Designing a nanobody against a phage Gp36 family protein

The target is a phage protein of the Gp36 family, from Comamonadaceae.

Target sequence: MPYATPERFIESYGLEETVQLLTDEEKLLTAQLLKDAIAGTWTGSPSQEEKDAALSALGRFMRKLETQSNVMDGYLRPAVVLPLSTEDANAGTLEECCLALTRCALSDDSDNSTEQMASCCKDWRSWLRDIANGKVKLAGANGQAVPQSGGTRTGQSKTMYQWPGHGMGTWRGRP

Starting nanobody, numbered sequentially along the chain: EVQLVESGGGVVQPGGSLRLSCVASRISSRLYIMAWYRQTPGNQRDWLATIFSGGITNYADSVKGRFTVSRDNAKNTVYLQMNSLRPEDTALYYCRDFEYNYWGQGTLVTVSS

Co-folded model of the target and the binder:
Amino acid sequence: MPYATPERFIESYGLEETVQLLTDEEKLLTAQLLKDAIAGTWTGSPSQEEKDAALSALGRFMRKLETQSNVMDGYLRPAVVLPLSTEDANAGTLEECCLALTRCALSDDSDNSTEQMASCCKDWRSWLRDIANGKVKLAGANGQAVPQSGGTRTGQSKTMYQWPGHGMGTWRGRP
Amino acid sequence: EVQLVESGGGVVQPGGSLRLSCVASRISSRLYIMAWYRQTPGNQRDWLATIFSGGITNYADSVKGRFTVSRDNAKNTVYLQMNSLRPEDTALYYCRDFEYNYWGQGTLVTVSS
């Protein structure tokens, strides 16, 4: 389960930037096509090529959100019991981190990177390292530290920890 | 490499039903966007339905109300329930992943008396 959603990304960075980051060589993707793909309905009568382009763009978007969430889990696992509860996963800071890292990853792929984006993502990666090293504790939905991994982290078996999932999918009951 | 395998095709009479399956393998996490397409000889693949991991679905007008897409995330499997089948539904049916852009090999559905 990604720590962020397409809707939250668009709320944070805007629809125009999101379209620019997801545009491919064919340049078929429009703001309306992306919105429609996210909503699961099509307005007007787009061609099959336009629908395919919009769904492929959304697929790349979802892949990046998942990849960056997996990167974050790599940092969290030494210090935090995973998966987090849905409430703790949605407490906000993990979402902000995932949004920023995903923006950087999409910007690199589309040659839209800025020095300010790169610096922001460096700061978020440092924050993740501080959690991994025990310098910072991740706060949960109730303001308390999330459940901590037991003892010394090196050499611990993942077989003691079952994956029930990260909660709901990327569509957390959105209308 | 992700591998998609369709199954469940066959011969059915008009008005009948079939359930197709698409199993995704060689993947460490679930696929967020899966779709069904079909193809008749000499034509491009036509989009039929899309399903998101959260359960949102949409359908082509030609199949809306007759076909239902569903998924089992624990099995990495997407289903296409096809009801009230017509001879024009005869086609090779494909599933597609939009994250890695893979296609299955297809499963043949024949609707004839």
């Amino acid at each position: 389960m990604p720590y962020a959603t397409p809707e939250r990304f668009i709320e944070s960075y805007g629809l125009e930037e999101t379209v620019q980051l997801l545009t491919d060589e064919e340049k078929l993707l429009t703001a309306q096509l992306l919105k429609d793909a996210i909503a699961g309905t099509w307005t007007g009568s787009p061609s099959q090529e336009e629908k395919d382009a919009a769904l492929s763009a959304l697929g790349r978007f979802m892949r990046k959100l998942e990849t960056q969430s997996n990167v974050m889990d790599g940092y969290l696992r030494p210090a935090v019991v995973l998966p987090l509860s849905t409430e703790d996963a949605n407490a906000g800071t993990l979402e902000e981190c995932c949004l920023a890292l995903t923006r950087c990853a999409l910007s690199d792929d589309s040659d839209n990177s800025t020095e300010q984006m790169a610096s922001c993502c460096k700061d978020w990666r440092s924050w993740l390292r501080d959690i991994a090293n025990g310098k910072v504790k991740l706060a949960g939905a109730n303001g308390q530290a999330v459940p901590q991994s037991g003892g010394t982290r090196t050499g611990q078996s993942k077989t003691m920890y079952q994956w029930p999932g990260h909660g709901m999918g990327t569509w957390r009951g959105r209308p | 490499e992700v591998q998609l395998v369709e199954s469940g095709g066959g011969v059915v009479q008009p008005g009948g039903s079939l359930r197709l399956s698409c199993v995704a393998s060689r993947i460490s996490s679930r696929l967020y966007i899966m779709a069904w397409y079909r193809q008749t000889p000499g034509n491009q693949r036509d989009w039929l339905a899309t399903i998101f991991s959260g359960g949102i679905t949409n359908y082509a007008d030609s199949v809306k109300g007759r076909f239902t897409v569903s998924r089992d995330n624990a099995k990495n499997t997407v289903y296409l329930q096809m009801n009230s089948l017509r001879p024009e539904d005869t086609a090779l049916y494909y599933c597609r992943d939009f994250e890695y852009n893979y296609w299955g090999q297809g499963t043949l559905v024949t609707v004839s008396s």

Every structure here, and every reported gain, loss or tie in binding, is a computational estimate rather than a measurement.

Is the Y32→F + F52→Y design predicted to be a poorer binder than the starting nanobody? No, it is a better one. In CDR1, F32 still rests against the target's M62 but leaves its P2. In CDR2, Y52 keeps the target's A37 and G40, gives up L55 and L58, and adds a hydrogen bond to the A37 backbone. The binder's I33 also reaches the target's L55. The new hydrogen bond may help, but neither mutation is tested alone. This design becomes the template, the best so far, on which further mutations are made.

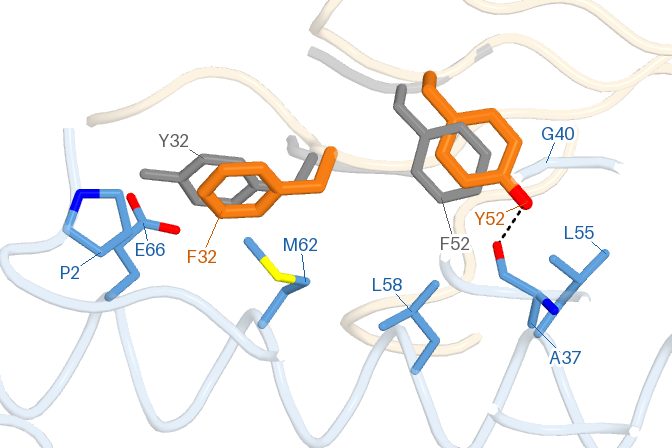
Y32→F + F52→Y near target residues A37, G40 and M62, with old side chains in gray, new ones in orange and the target's residues in blue. The close-ups each come from a single predicted structure, whose polar contacts are dashed; some don't hold up in repeat predictions, and the text doesn't count them.

Does F98→R reduce the nanobody's predicted affinity? Yes, affinity seems to fall sharply, and no reliable pose emerges. In the template, this CDR3 phenylalanine lies against L55 and S56 on a target helix. A flexible, charged arginine is probably a poor substitute for a ring covering a leucine.

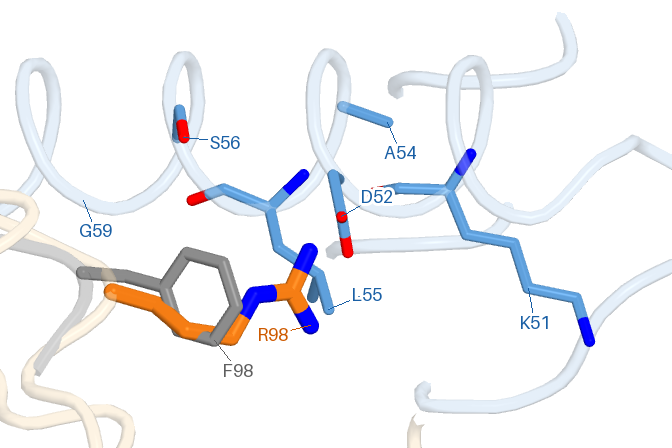
F98→R, laid onto the template's pose, near target residues D52, L55 and S56.

Does N58→K leave modelled binding intact? No, it badly impairs it. The CDR2 asparagine hydrogen-bonds to the backbone of the target's G40. Lysine bonds to the I38 backbone instead and leans on I38 and G40. The pose shifts, and the binder's S29 loses its hydrogen bond to the target's E66. The longer side chain may fit only by displacing the nanobody.

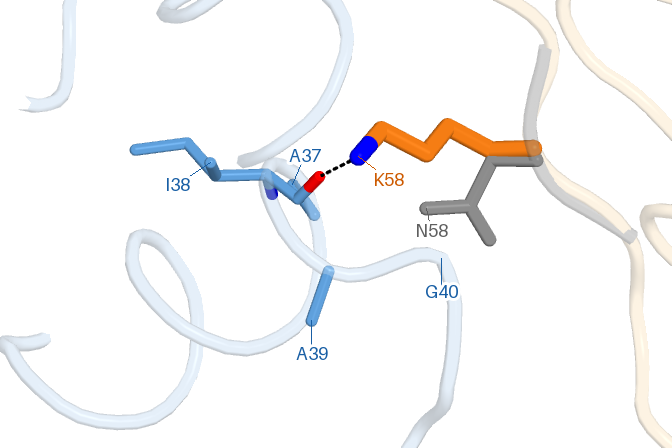
N58→K, with the old binder laid onto the new pose, near target residues I38 and G40.

Is Y100→R bad news for predicted binding? Yes, binding suffers greatly, and the model cannot place the nanobody with confidence. The CDR3 tyrosine rests against the target's R63. An arginine here would set one positive charge beside another, which plausibly explains the loss.

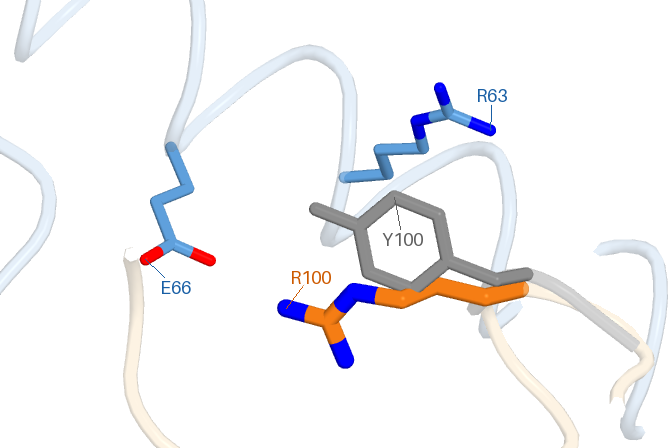
Y100→R, laid onto the template's pose, near target residues R63 and E66.

What does N58→S + F98→S do to how well the nanobody recognises the target? Recognition is predicted to suffer heavily, with no dependable pose. Serine may be too short to reach the target's G40 backbone from position 58, and too small to cover its L55 and S56 from position 98. Either mutation could be responsible, or both.

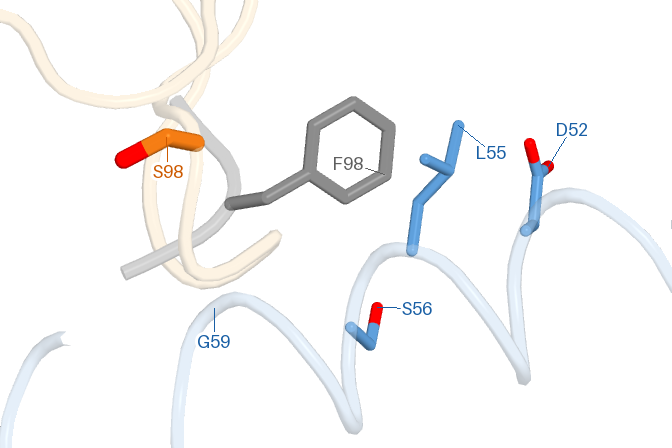
F98→S, laid onto the template's pose, near target residues L55 and S56.

How does Y52→V alter the modelled interaction? It greatly diminishes it. The tyrosine lies against the target's A37 and G40 and hydrogen-bonds to the A37 backbone, whereas valine makes no lasting contact. The binder's N58 settles against G40, without making up the loss. Hydrophobic character alone appears insufficient without the ring's reach.

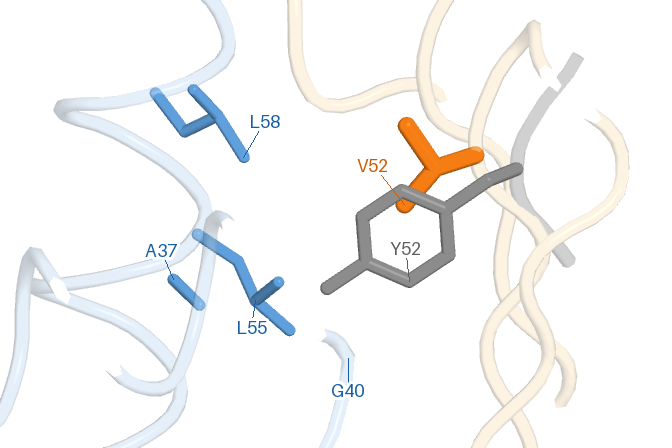
Y52→V near target residues A37, G40, L55 and L58.

Is the I33→D design expected to bind more poorly than the template? Yes, far more poorly, and its pose is uncertain. This CDR1 isoleucine sits against the target's L55 and L58. Aspartate would have to shed water to lie against two leucines that cannot compensate its charge, a likely reason for the drop.

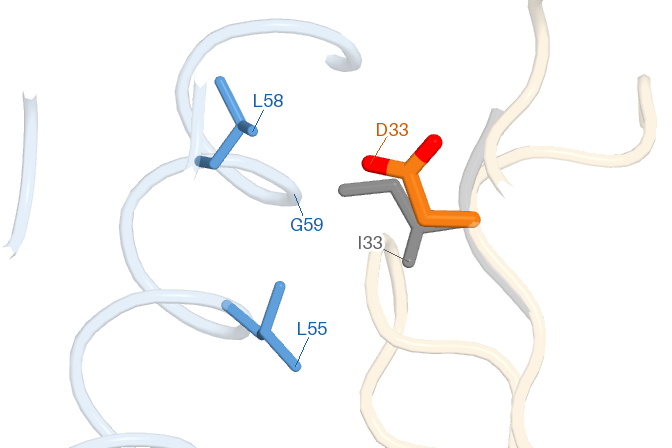
I33→D, laid onto the template's pose, near target residues L55 and L58.

Does Y52→S lower the computed affinity? Yes, affinity seems to drop steeply, and no trustworthy pose is found. Serine has a hydroxyl, as tyrosine does, but holds it close to the main chain. It probably can neither reach the target's A37 backbone nor fill the space beside A37 and G40.

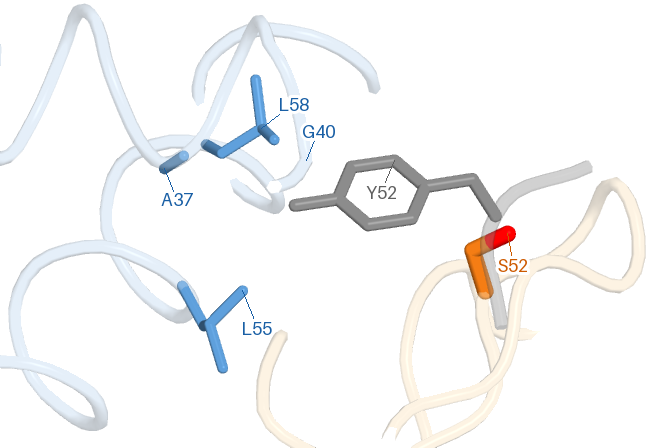
Y52→S near target residues A37, G40, L55 and L58.

Does predicted binding survive Y52→T + Y100→D? No, it is severely impaired, and the nanobody has no convincing placement. Two rings disappear, one from the target's A37 and G40 and the other from its R63. Aspartate could in principle pair with that arginine, but its own effect is unknown here. Given the valine and serine results, a short threonine at position 52 might account for the loss alone.

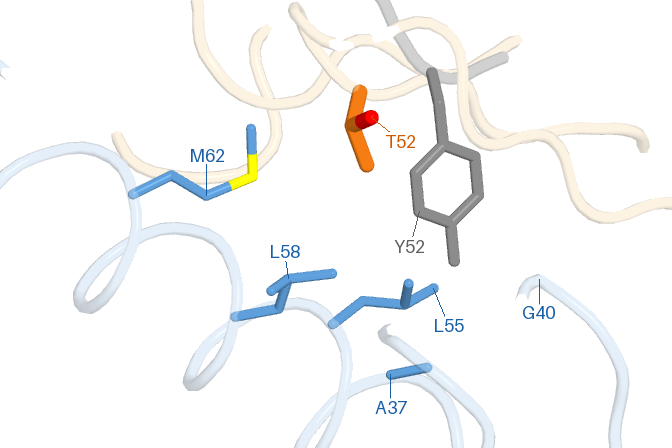
Y52→T near target residues A37, G40, L55 and L58.

Is S29→Y bad news in the model? No, it is neutral news, with predicted binding about the same. The CDR1 serine hydrogen-bonds to the target's E66, while tyrosine lies against that residue instead. One contact seems to stand in for the other, suggesting there is room at this position. The template keeps its serine.

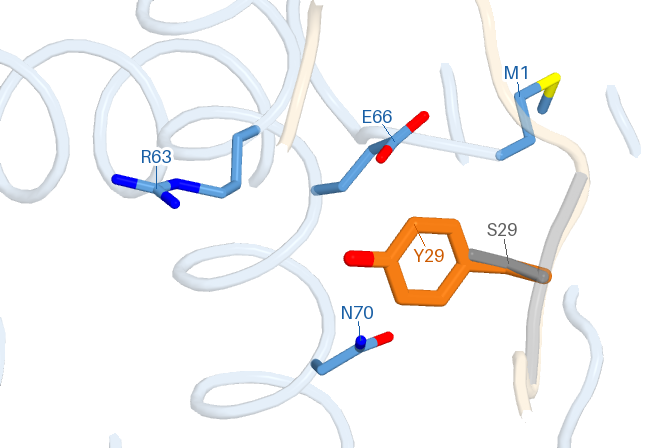
S29→Y near target residues R63 and E66.

How does Y52→K affect recognition of the target? Predicted recognition is much worse, with no credible pose. Lysine has the length that valine and serine lack, but it puts a flexible, charged chain where a flat ring met the target's A37 and G40. Taken together, the variants suggest that this site needs an aromatic shape.

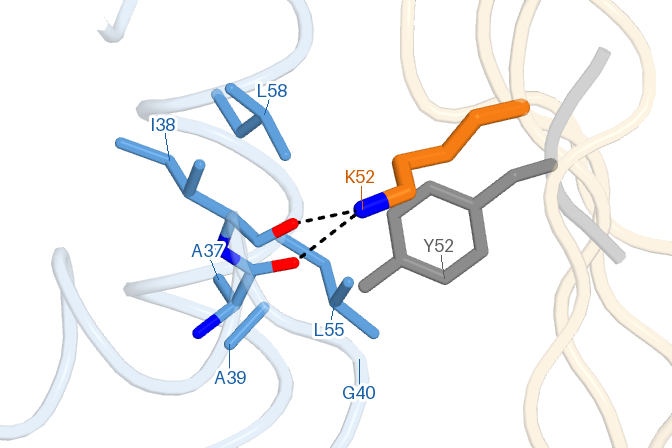
Y52→K near target residues A37, G40, L55 and L58.

How does S29→A + I33→E change the computed interaction? It is strongly diminished, and the pose cannot be pinned down. Alanine cannot make the serine's hydrogen bond to the target's E66, and glutamate brings a charge to its L55 and L58. The results for S29→Y and I33→D make glutamate the likelier cause, though this design does not separate the two.

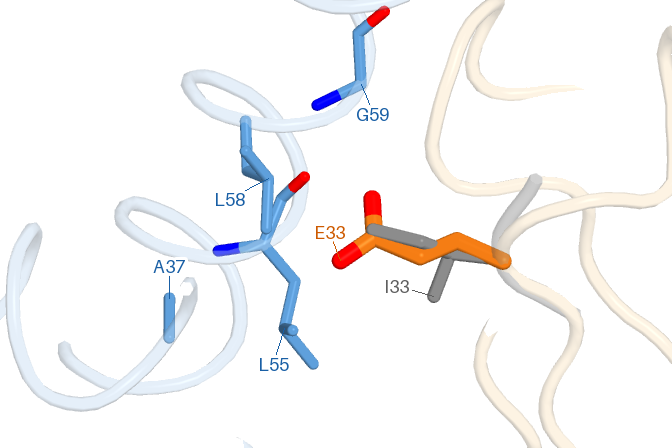
I33→E, laid onto the template's pose, near target residues L55 and L58.

Is the Y100→F design a poorer binder than the template in the prediction? No, it is a better binder. Without the hydroxyl, the ring only grazes the target's R63, and the new contacts appear elsewhere. The binder's S29 switches its hydrogen bond from the target's E66 to R63, and the binder's R30 gains a backbone hydrogen bond to R63 and a salt bridge with E66. The binder's E99 also no longer sits near the like charge of E66. Removing the hydroxyl may let the loops settle more favorably around this helix. F100 joins the template.

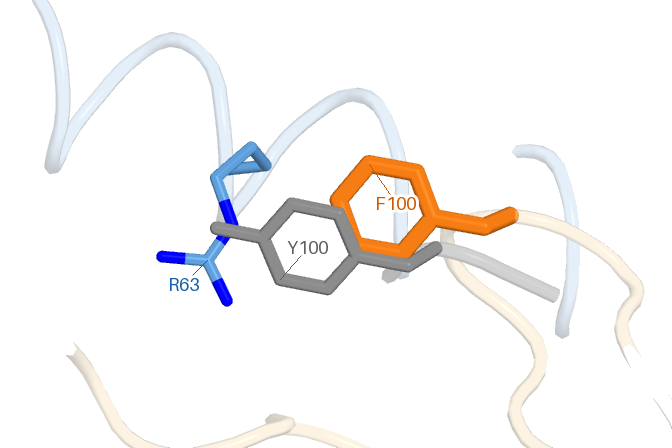
Y100→F near target residue R63.

Does F32→V reduce the expected affinity? Yes, affinity seems to decrease greatly. In the current template, the CDR1 ring spans the target's M62, R63 and E66, while valine reaches only M62. The binder's Y52 and R96 gain packing on the target's L58 and D52, respectively, but this does not compensate. The breadth of a ring probably matters here.

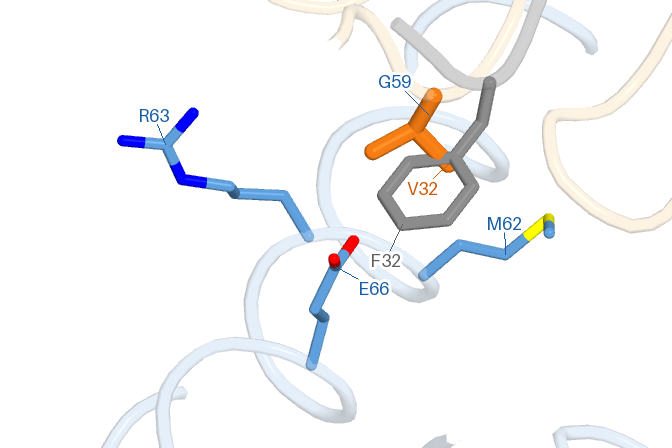
F32→V near target residues M62, R63 and E66.

Does E99→D leave predicted binding intact? Yes, and it improves it. The CDR3 glutamate lies against the target's G59 and R63 and forms a salt bridge with R63. Aspartate gives up G59 but keeps both the packing and the salt bridge at R63, and the binder's F100 now rests properly against that arginine. The shorter acid may supply the same charge while letting its neighbor fit. D99 is carried into the template.

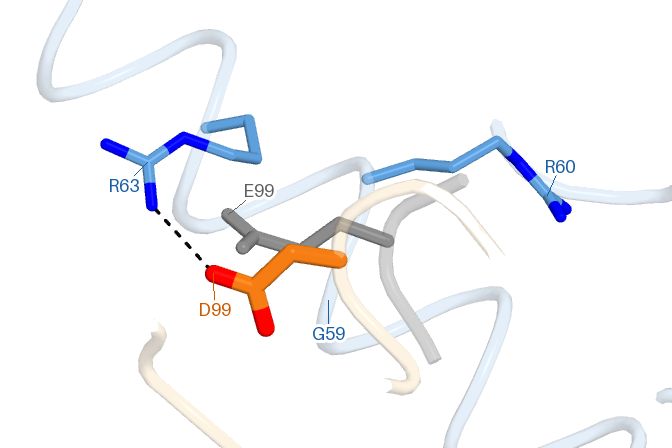
E99→D near target residues G59, R60 and R63.

Is T50→I bad news for modelled binding? Yes, binding suffers greatly. The CDR2 threonine hardly meets the target's L55, and isoleucine does pack against it. However, the pose shifts: the binder's I33 loses the target's L55 and L58, and the binder's R30 loses its backbone hydrogen bond to the target's R63. Other contacts form, including the binder's W47 with L55, but the extra bulk seems to disturb a better fit.

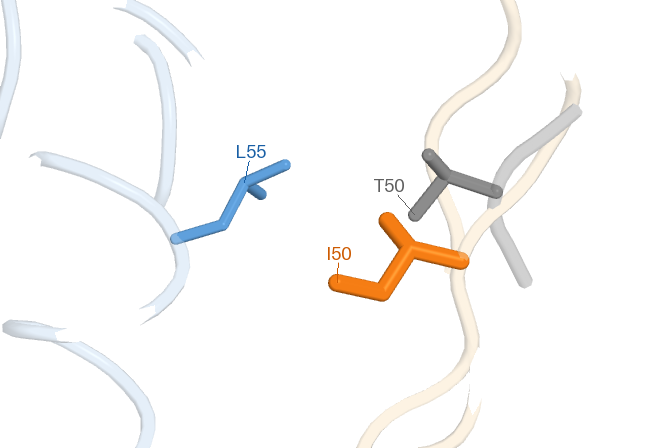
T50→I near target residue L55.

The best design overall carries Y32→F + F52→Y + E99→D + Y100→F. It is predicted to bind far better than the starting nanobody, and its interface is modelled with confidence.

Final sequence: EVQLVESGGGVVQPGGSLRLSCVASRISSRLFIMAWYRQTPGNQRDWLATIYSGGITNYADSVKGRFTVSRDNAKNTVYLQMNSLRPEDTALYYCRDFDFNYWGQGTLVTVSS

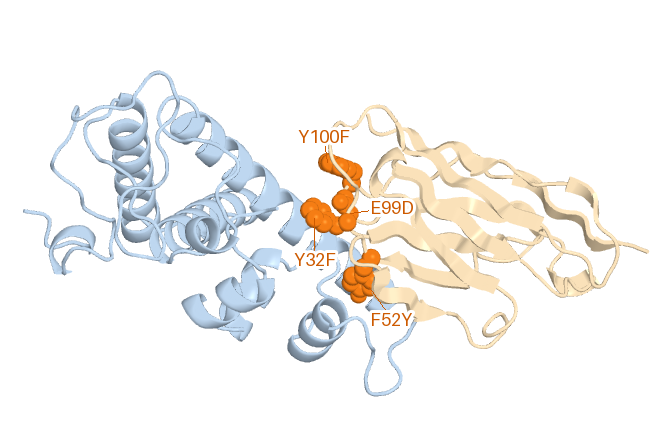
The whole final complex, with the target in pale blue, the binder in pale orange and the side chains that differ from the start as orange spheres.

Against this target, the predictions favor nonpolar cover for the helix bearing L55, L58 and M62, supplied by the binder's I33, F98 and F32. At the target's A37 and G40, they favor an aromatic residue at binder position 52, with tyrosine adding a backbone hydrogen bond, and asparagine at binder position 58 bonding to the G40 backbone.

Around the target's R63, the favored pair is a short acid at binder position 99 and phenylalanine at 100. The binder's S29 and the backbone of its R30 add hydrogen bonds there, although position 29 also tolerates tyrosine in an earlier template. The target's D52 is met by a salt bridge from the binder's R96 and a hydrogen bond from its Y37, neither of which is tested by mutation.

The predictions argue against charged residues at binder positions 33 and 98, arginine at 100, smaller side chains at 32 and 52, and lysine at 52 or 58. They also discourage extra bulk at position 50, where a new contact comes at the cost of the established pose.